Designing a minibinder against a TetR family regulator

The binder covers a mostly helical surface of a TetR family transcriptional regulator from Andreprevotia, where aromatic and aliphatic side chains lie among charged ones. All structures and binding effects here are model predictions, and experiments might show something different.

Target sequence: MNATPAHPGDSVDRVLEAARQLFCEEGFRASIDKVAERAGVARQTVYNRFGSKTELFRAVIQRVCTDLHETLEARDGALREQLIDFSLHFRAHVMSAENISAHRALVAEVPRFPELANALLENGPCRTRDQLAALLSHEMSAGRLLVADPIEAAEFLLEVVVGFDHTRILFGGLPPLPEQERGKVERIVDTFLRAYAPNK

Starting binder sequence: SDDSERETEELLRDLDRIMEDLERRFRRDRDRDDDDDAIGVVDRIFDRFYDALERASPRQVLRLLRAFARFNRFLRFDLAFFLFARS

This is the structural model for those sequences.
């Protein structure tokens, strides 16, 4: 039983924030019991709302990726500026302490926690790739990009955008200098758009 | 140019050898001095990639993007396995 009643919106937010923190701290080993305790709710409240640790984790990933995925929604303006905006958000997202921890956990713990690893992939990188591919496919259909496999194009952009900087952090190196980020991203996006320039 | 195309083909040819050498290094030698050298090698390969991409003809640029993506996945997943899964 909760010691104090909470508003429904407040408790869901507290549960998701507690879960986010605990997955960052403990990786896939985080427990529902600890999440409930940190959120100040009963264990049954977490199970009633989310059903399982996997579904709780899925909801956390979706919450964390909201701002990033919003950059890929349809908008007025030139594709170039949208891809620059996405790329800046993507770099900040994947190089965050939370994402570095998630990447390390994924690599190290997949055999032990395959369902959680799949939820991370499906709701994080795969969803990002698929939404980017949908944007690129729309641009290809409109004649603004060369018609090609949009999933492949999205995968190429995602890898080139993070470049060595993500790997450098994974190996314990220094993060990139913030003042260099926009110029770097502009050059990458311009190169990508050159590769996919439409036929005449 | 012919020089730019030659440099690109050399990079693409060298890449498989470099990945094999990096894998052997991380599998066998893990002291700090070896890690610093490997990071420096990787930095120079990315510099070569960015230089090549900046100068690539339309014919070359997709090949370079494909190679870049392959190399970066190798670094982030295959080499990271030896660092994190074993500790």
């Amino acid at each position: 039983m909760n010691a104090t009643p909470a508003h429904p919106g407040d408790s869901v937010d507290r549960v998701l924030e507690a879960a986010r923190q605990l997955f960052c701290e403990e990786g896939f080993r985080a427990s529902i019991d600890k999440v409930a305790e940190r959120a100040g709710v009963a264990r049954q409240t977490v199970y009633n709302r989310f059903g399982s640790k996997t579904e709780l984790f899925r909801a956390v990933i979706q919450r964390v990726c909201t701002d990033l995925h919003e950059t890929l929604e349809a908008r007025d303006g030139a594709l170039r500026e949208q891809l620059i905006d996405f790329s800046l958000h993507f770099r900040a997202h994947v190089m965050s302490a939370e994402n570095i921890s998630a990447h390390r956990a994924l690599v190290a713990e997949v055999p032990r926690f395959p369902e959680l690893a799949n939820a991370l992939l499906e709701n994080g990188p795969c969803r990002t790739r698929d939404q980017l591919a949908a944007l690129l496919s729309h641009e290809m259909s409109a004649g603004r990009l060369l018609v090609a496999d949009p999933i492949e194009a999205a995968e190429f952009l995602l890898e080139v955008v993070v470049g060595f900087d993500h790997t450098r952090i994974l190996f314990g190196g220094l993060p990139p200098l913030p003042e260099q980020e926009r110029g770097k991203v502009e050059r990458i996006v311009d190169t990508f758009l050159r590769a996919y320039a439409p036929n005449k | 140019s012919d020089d730019s195309e030659r440099e690109t083909e050399e990079l693409l040819r060298d890449l498989d050898r470099i990945m094999e050498d990096l894998e052997r290094r991380f599998r066998r030698d893990r002291d700090r001095d070896d890690d610093d050298d490997a990071i420096g090698v990787v930095d120079r390969i990315f510099d070569r990639f960015y230089d090549a991409l900046e100068r690539a003809s339309p014919r070359q640029v997709l090949r370079l993007l494909r190679a870049f993506a392959r190399f970066n996945r190798f670094l982030r997943f295959d080499l990271a396995f030896f660092l994190f899964a074993r500790s």

The binder has 87 residues, so every residue numbered above 100 belongs to the target. At the start, the binder's second helix lies against Phe164, while its third runs past Ala195, Phe156 and Glu159 to Leu170 and Phe171. Each trial modifies the current lead, initially this design, and is compared with it.

The first trial makes R66I and L75F in the third helix. Arg66 forms a salt bridge with Glu152 and rests on Phe156, while Leu75 grazes Phe164, Thr167 and Phe171. The pair is predicted to weaken binding greatly and is dropped. No reliable pose emerges, so the cause is unclear, although isoleucine cannot form the salt bridge.

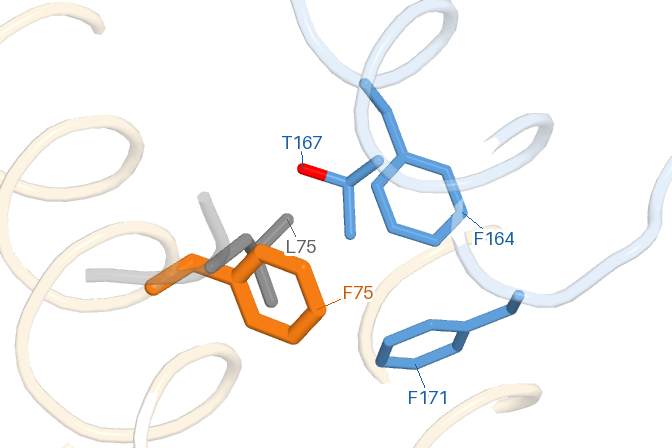
L75F beside target Phe164, Thr167 and Phe171, with the old side chain gray, the new one orange and target residues blue. Throughout, dashed lines are the polar contacts of just the one model drawn; a bond that most other predictions lack is treated as absent in the text.

Next come D43E and L62I. Asp43 touches Phe164 and pairs with Arg168, and Leu62 lies against Tyr196. These substitutions are predicted to boost binding, and both enter the current lead. Glu43 keeps Phe164 without the salt bridge, Ile62 adds Ala195, and the binder's Tyr50 trades contact with Ile188 for a hydrogen bond to the Phe164 backbone. A closer nonpolar fit may help, but neither substitution is tested alone.

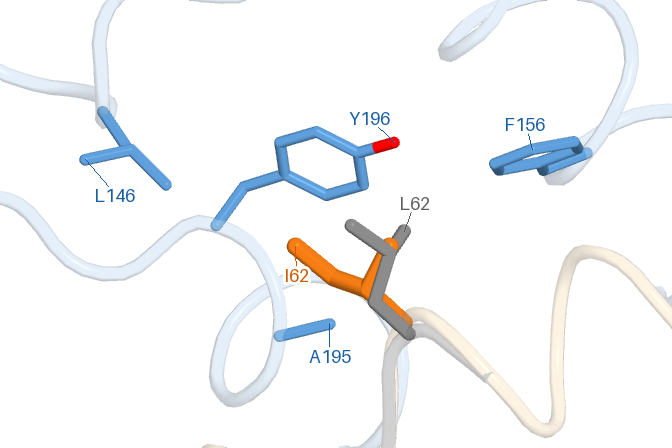
L62I with target Phe156, Ala195 and Tyr196.

The third trial combines I39L, E43Y, V61I and R76A. Ile39 touches Phe171, Glu43 touches Phe164, and Val61 touches Ala195. Arg76 pairs with Glu159, lies against His166 and hydrogen-bonds to the His103 backbone. The set is predicted to diminish binding sharply and is discarded. Leu39 and Tyr43 keep the same partners and Ile61 adds Thr191 and Arg194, but Ala76 has no stable contact, which may outweigh that gain.

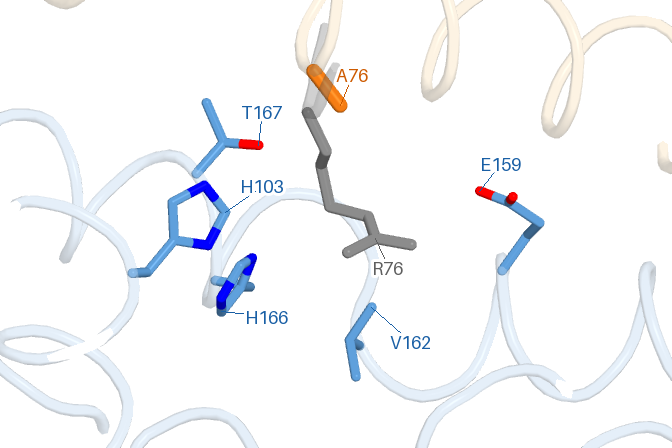
R76A with target His103, Glu159 and His166.

E43T, V61R, I62W and R73E follow, replacing residues that touch Phe164, Ala195, the Ala195 and Tyr196 pair, and Glu159, respectively. Together they are predicted to weaken binding severely, so none is kept. The model cannot place this binder with confidence. Crowding near Ala195 and repulsion between Glu73 and Glu159 are both possible.

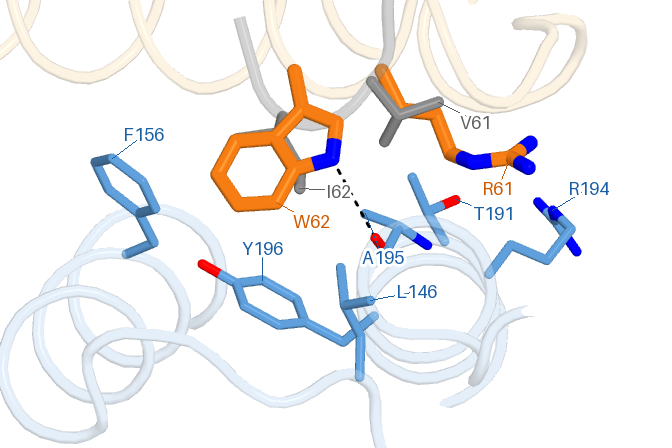
I62W and V61R near target Arg194, Ala195 and Tyr196.

The fifth trial makes I39Y, V42L, N72D and L75W. Ile39 sits on Phe171, Val42 sits on Phe164, and Leu75 brushes Thr167. Asn72 hydrogen-bonds to both the backbone and side chain of Glu159. This combination is predicted to diminish binding greatly, leaving the current lead unchanged. The pose shifts, and although the three larger side chains find contacts, Asp72 replaces those hydrogen bonds with a likely repulsion from Glu159.

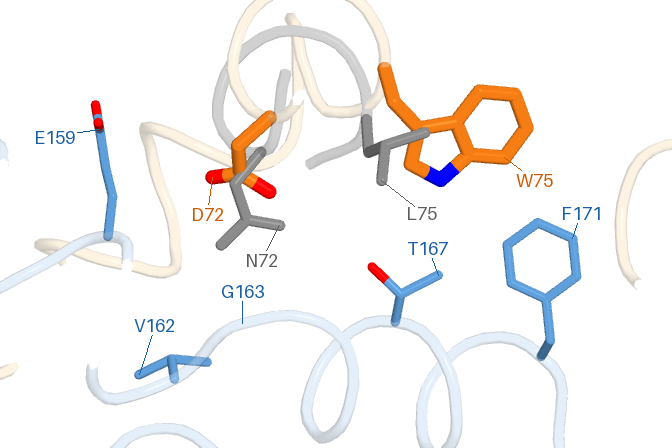
N72D and L75W near target Glu159, Thr167 and Phe171.

Trial six brings E43F, I62Y, F68N and F77Q. Glu43 touches Phe164, Ile62 meets Ala195 and Tyr196, Phe68 covers Glu159, Val160 and Gly163, and Phe77 touches His103. The new design is predicted to weaken binding substantially and is set aside. In a shifted pose, Phe43 meets Arg168, Tyr62 reaches Glu152 and Phe156, Asn68 moves to Phe164, and Gln77 loses contact. Replacing two aromatic rings with small polar amides probably sacrifices useful packing.

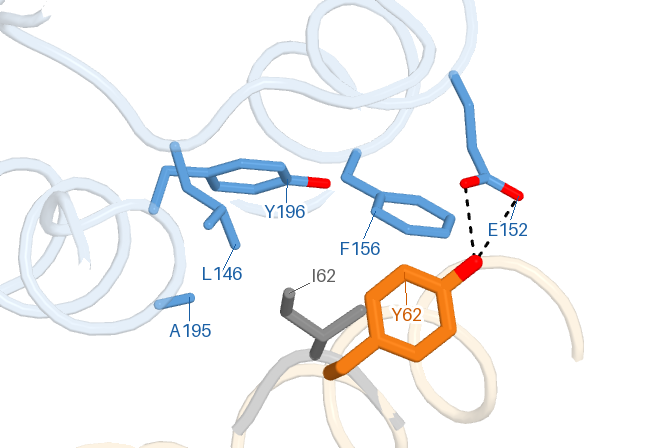
I62Y with target Glu152, Phe156 and Tyr196.

L65M and R73M then alter a leucine resting on Phe156 and Val160 and an arginine resting on Glu159. The pair is predicted to diminish binding by a wide margin and is not retained. Met65 adds Thr191 and Phe192, but Met73 leaves the interface and Arg76 loses His103 and His166. Removing a positive charge beside Glu159 may cost more than the extra packing returns.

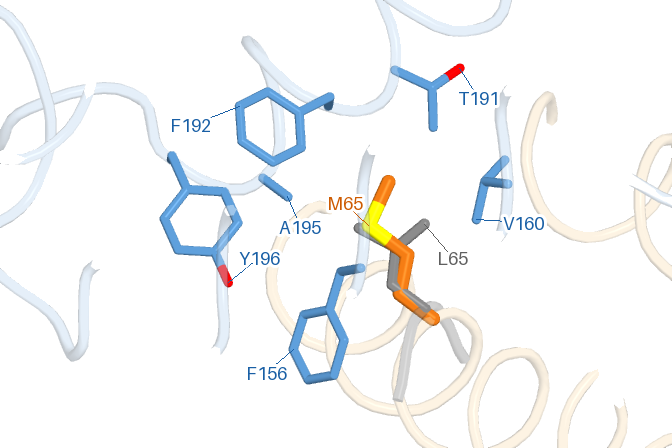
L65M among target Phe156, Val160, Thr191 and Phe192.

The eighth trial tests F68Y, at the ring covering Glu159, Val160 and Gly163, with F84I, at the ring touching Arg104, Val107 and Leu170. Though chemically modest, they are predicted to weaken binding greatly, and both are dropped. Tyr68 hydrogen-bonds to the Glu159 backbone but loses Gly163, and Ile84 keeps only Val107. Lost coverage at either site could be responsible.

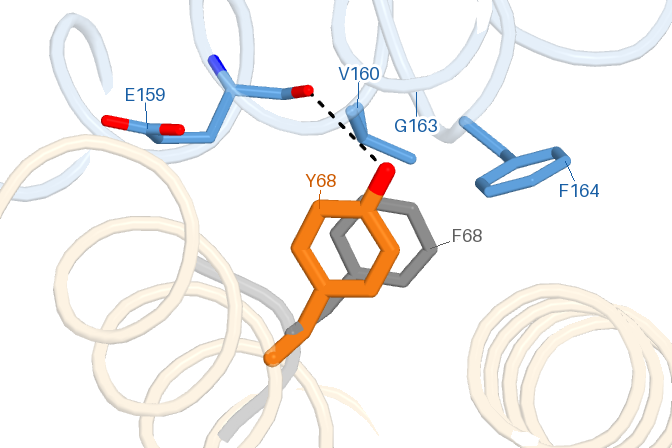
F68Y with target Glu159, Val160 and Gly163.

Trial nine pairs E54D with R76A. Glu54 only grazes Arg194, whereas Arg76 engages His103, Glu159 and His166. Shortening both is predicted to diminish binding steeply, so the current lead stands. Asp54 still grazes Arg194, and Ala76 keeps only the hydrogen bond to the His103 backbone. This suggests that position 76 needs more side chain than a methyl group, though E54D may contribute.

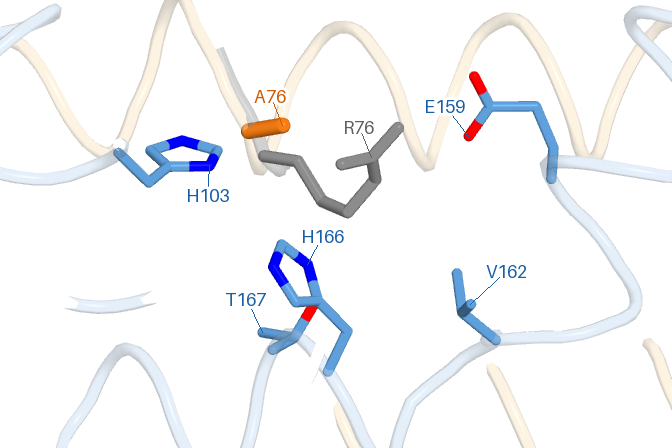
R76A beside target His103, Glu159 and His166.

E43A, F46M, L75F and R76F come next. Glu43 and Phe46 both touch Phe164, Phe46 also covers Gly163, Leu75 brushes Thr167, and Arg76 has its same three partners. The four are predicted to weaken binding heavily and are discarded. Ala43 hardly reaches Phe164, Met46 loses Gly163, Phe75 makes no lasting contact, and Phe76 turns to Phe164. Thinner packing and lost polar bonds are plausible causes.

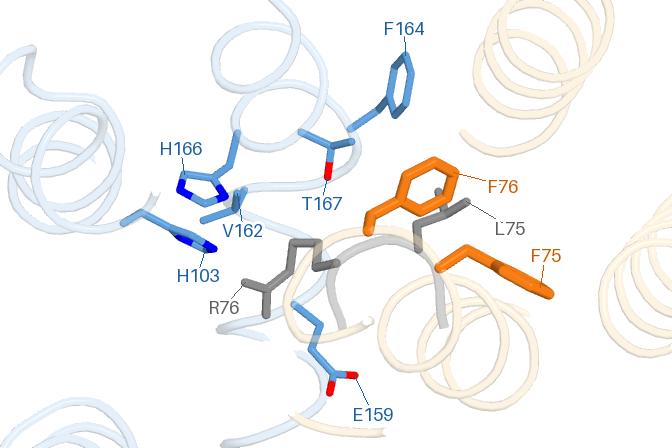
R76F and L75F near target His103, Glu159, Phe164 and Thr167.

The eleventh trial makes D35V, V61I and N72Y. Asp35 has no stable contact, Val61 touches Ala195, and Asn72 hydrogen-bonds to Glu159. The trio is predicted to strengthen binding and joins the current lead. Val35 grazes Phe171, and Ile61 spans Thr191, Arg194 and Ala195. Tyr72 lies across Glu159, Val162, Gly163 and His166, hydrogen-bonding to the histidine. Its broad ring and polar tip seem well suited here, but the credit cannot be divided.

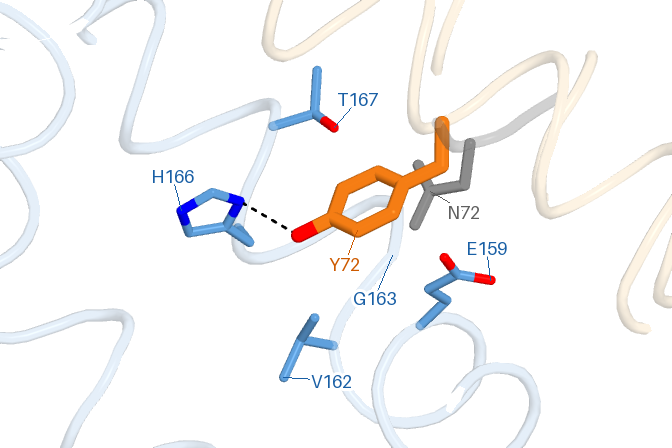
N72Y with target Glu159, Val162, Gly163 and His166.

Trial twelve introduces I39L, V42I, L65K and R76N. Ile39 touches Phe171, Val42 touches Phe164, Leu65 meets Phe156 and Val160, and Arg76 contacts His103 and Glu159. These are predicted to boost binding, and all are carried forward. Leu39 spreads over Phe164, Thr167, Arg168 and Phe171, while Ile42 stays on Phe164. Lys65 rests on Phe156 and hydrogen-bonds to Tyr196. Asn76 keeps His103, touches Leu170 and hydrogen-bonds to Thr167. The salt bridge from position 76 thus appears dispensable when other contacts replace it.

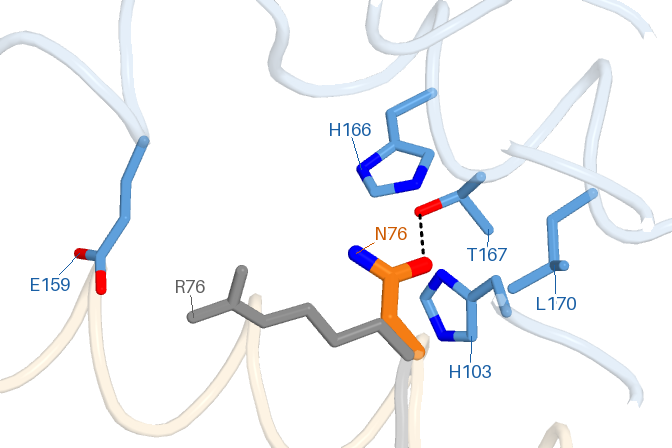
R76N with target His103, Thr167 and Leu170.

F46E, E54D and F77E follow. Phe46 covers Gly163 and Phe164, Glu54 skims Arg187, Thr191 and Arg194, and Phe77 lies on His103 and Val107. The set is predicted to diminish binding drastically and is dropped. Glu46 and Asp54 form salt bridges with Arg168 and Arg187, but Glu46 also approaches the like charge of Asp165, and Glu77 loses contact. The new bridges apparently cannot repay the loss of two rings.

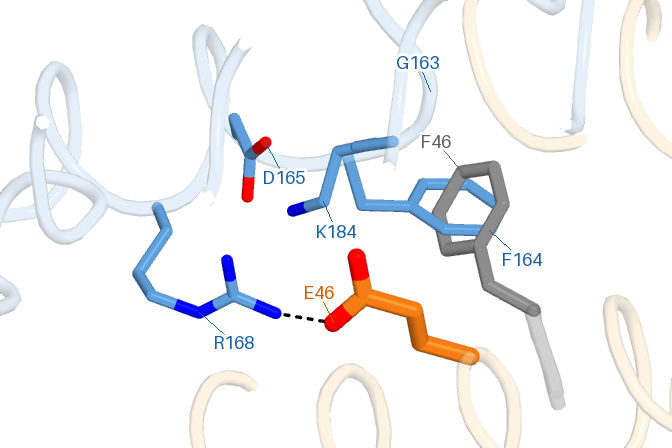
F46E near target Phe164, Asp165 and Arg168.

Trial fourteen makes R30P, F46Y, N76D and R86H. Arg30 and Arg86 sit in loops without stable target contacts, Phe46 covers Gly163 and Phe164, and Asn76 engages His103, Thr167 and Leu170. This variant is predicted to weaken binding and is not kept. Tyr46 preserves its contacts and the loop residues gain none, but Asp76 loses Thr167 and Leu170. A carboxylate may be a poor stand-in for the neutral amide.

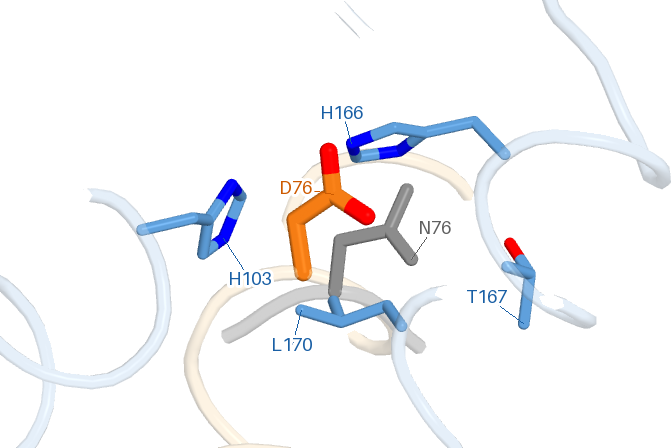
N76D with target His103, Thr167 and Leu170.

Trial fifteen combines F46H, Y50R, Y72R and N76P. Phe46 covers Gly163 and Phe164, Tyr50 meets Val160 and Ile188, Tyr72 spans Glu159, Val162 and His166, and Asn76 holds His103, Thr167 and Leu170. The substitutions are predicted to diminish binding severely and are discarded. No dependable pose remains to explain this, though three rings are replaced and proline may disrupt the third helix.

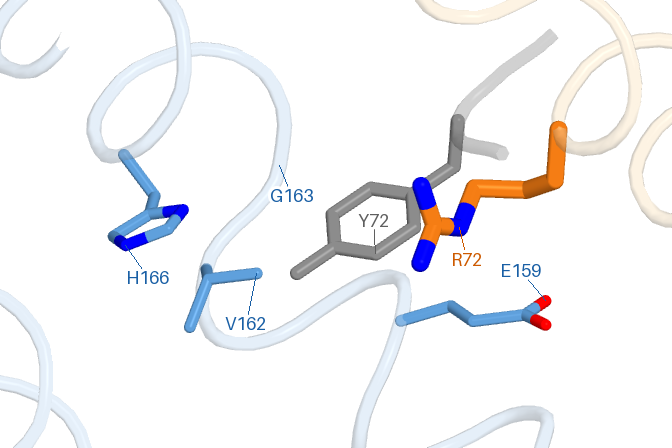
Y72R near target Glu159, Val162 and His166.

The best design is therefore the one from trial twelve, carrying D35V, I39L, V42I, D43E, V61I, L62I, L65K, N72Y and R76N. It has a confidently modelled interface and is predicted to bind far better than the start.

Final binder sequence: SDDSERETEELLRDLDRIMEDLERRFRRDRDRDDVDDALGVIERIFDRFYDALERASPRQIIRLKRAFARFYRFLNFDLAFFLFARS

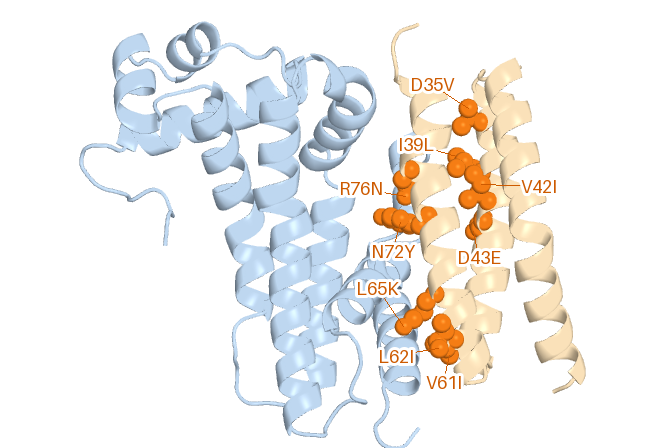
The final complex, with the target pale blue, the binder pale orange and side chains that differ from the start as orange spheres.

Since substitutions always come in groups, the preferences at single positions are inferences. The predictions favor nonpolar coverage of Phe164 and Phe171 by binder Val35, Leu39, Ile42 and Phe46, with Tyr50 and Phe68 over Val160 and Ile61 against Ala195. They also favor Phe77 and Phe84 on the patch formed by His103, Arg104, Val107 and Leu170.

The favored polar residues both pack and hydrogen-bond: Lys65 to Tyr196, Tyr72 to His166, and Asn76 to Thr167. A positive charge at position 73 complements Glu159. The predictions argue against acids near Glu159 or Asp165, against alanine, aspartate, phenylalanine or proline at position 76, and against trading interface rings for smaller or charged side chains.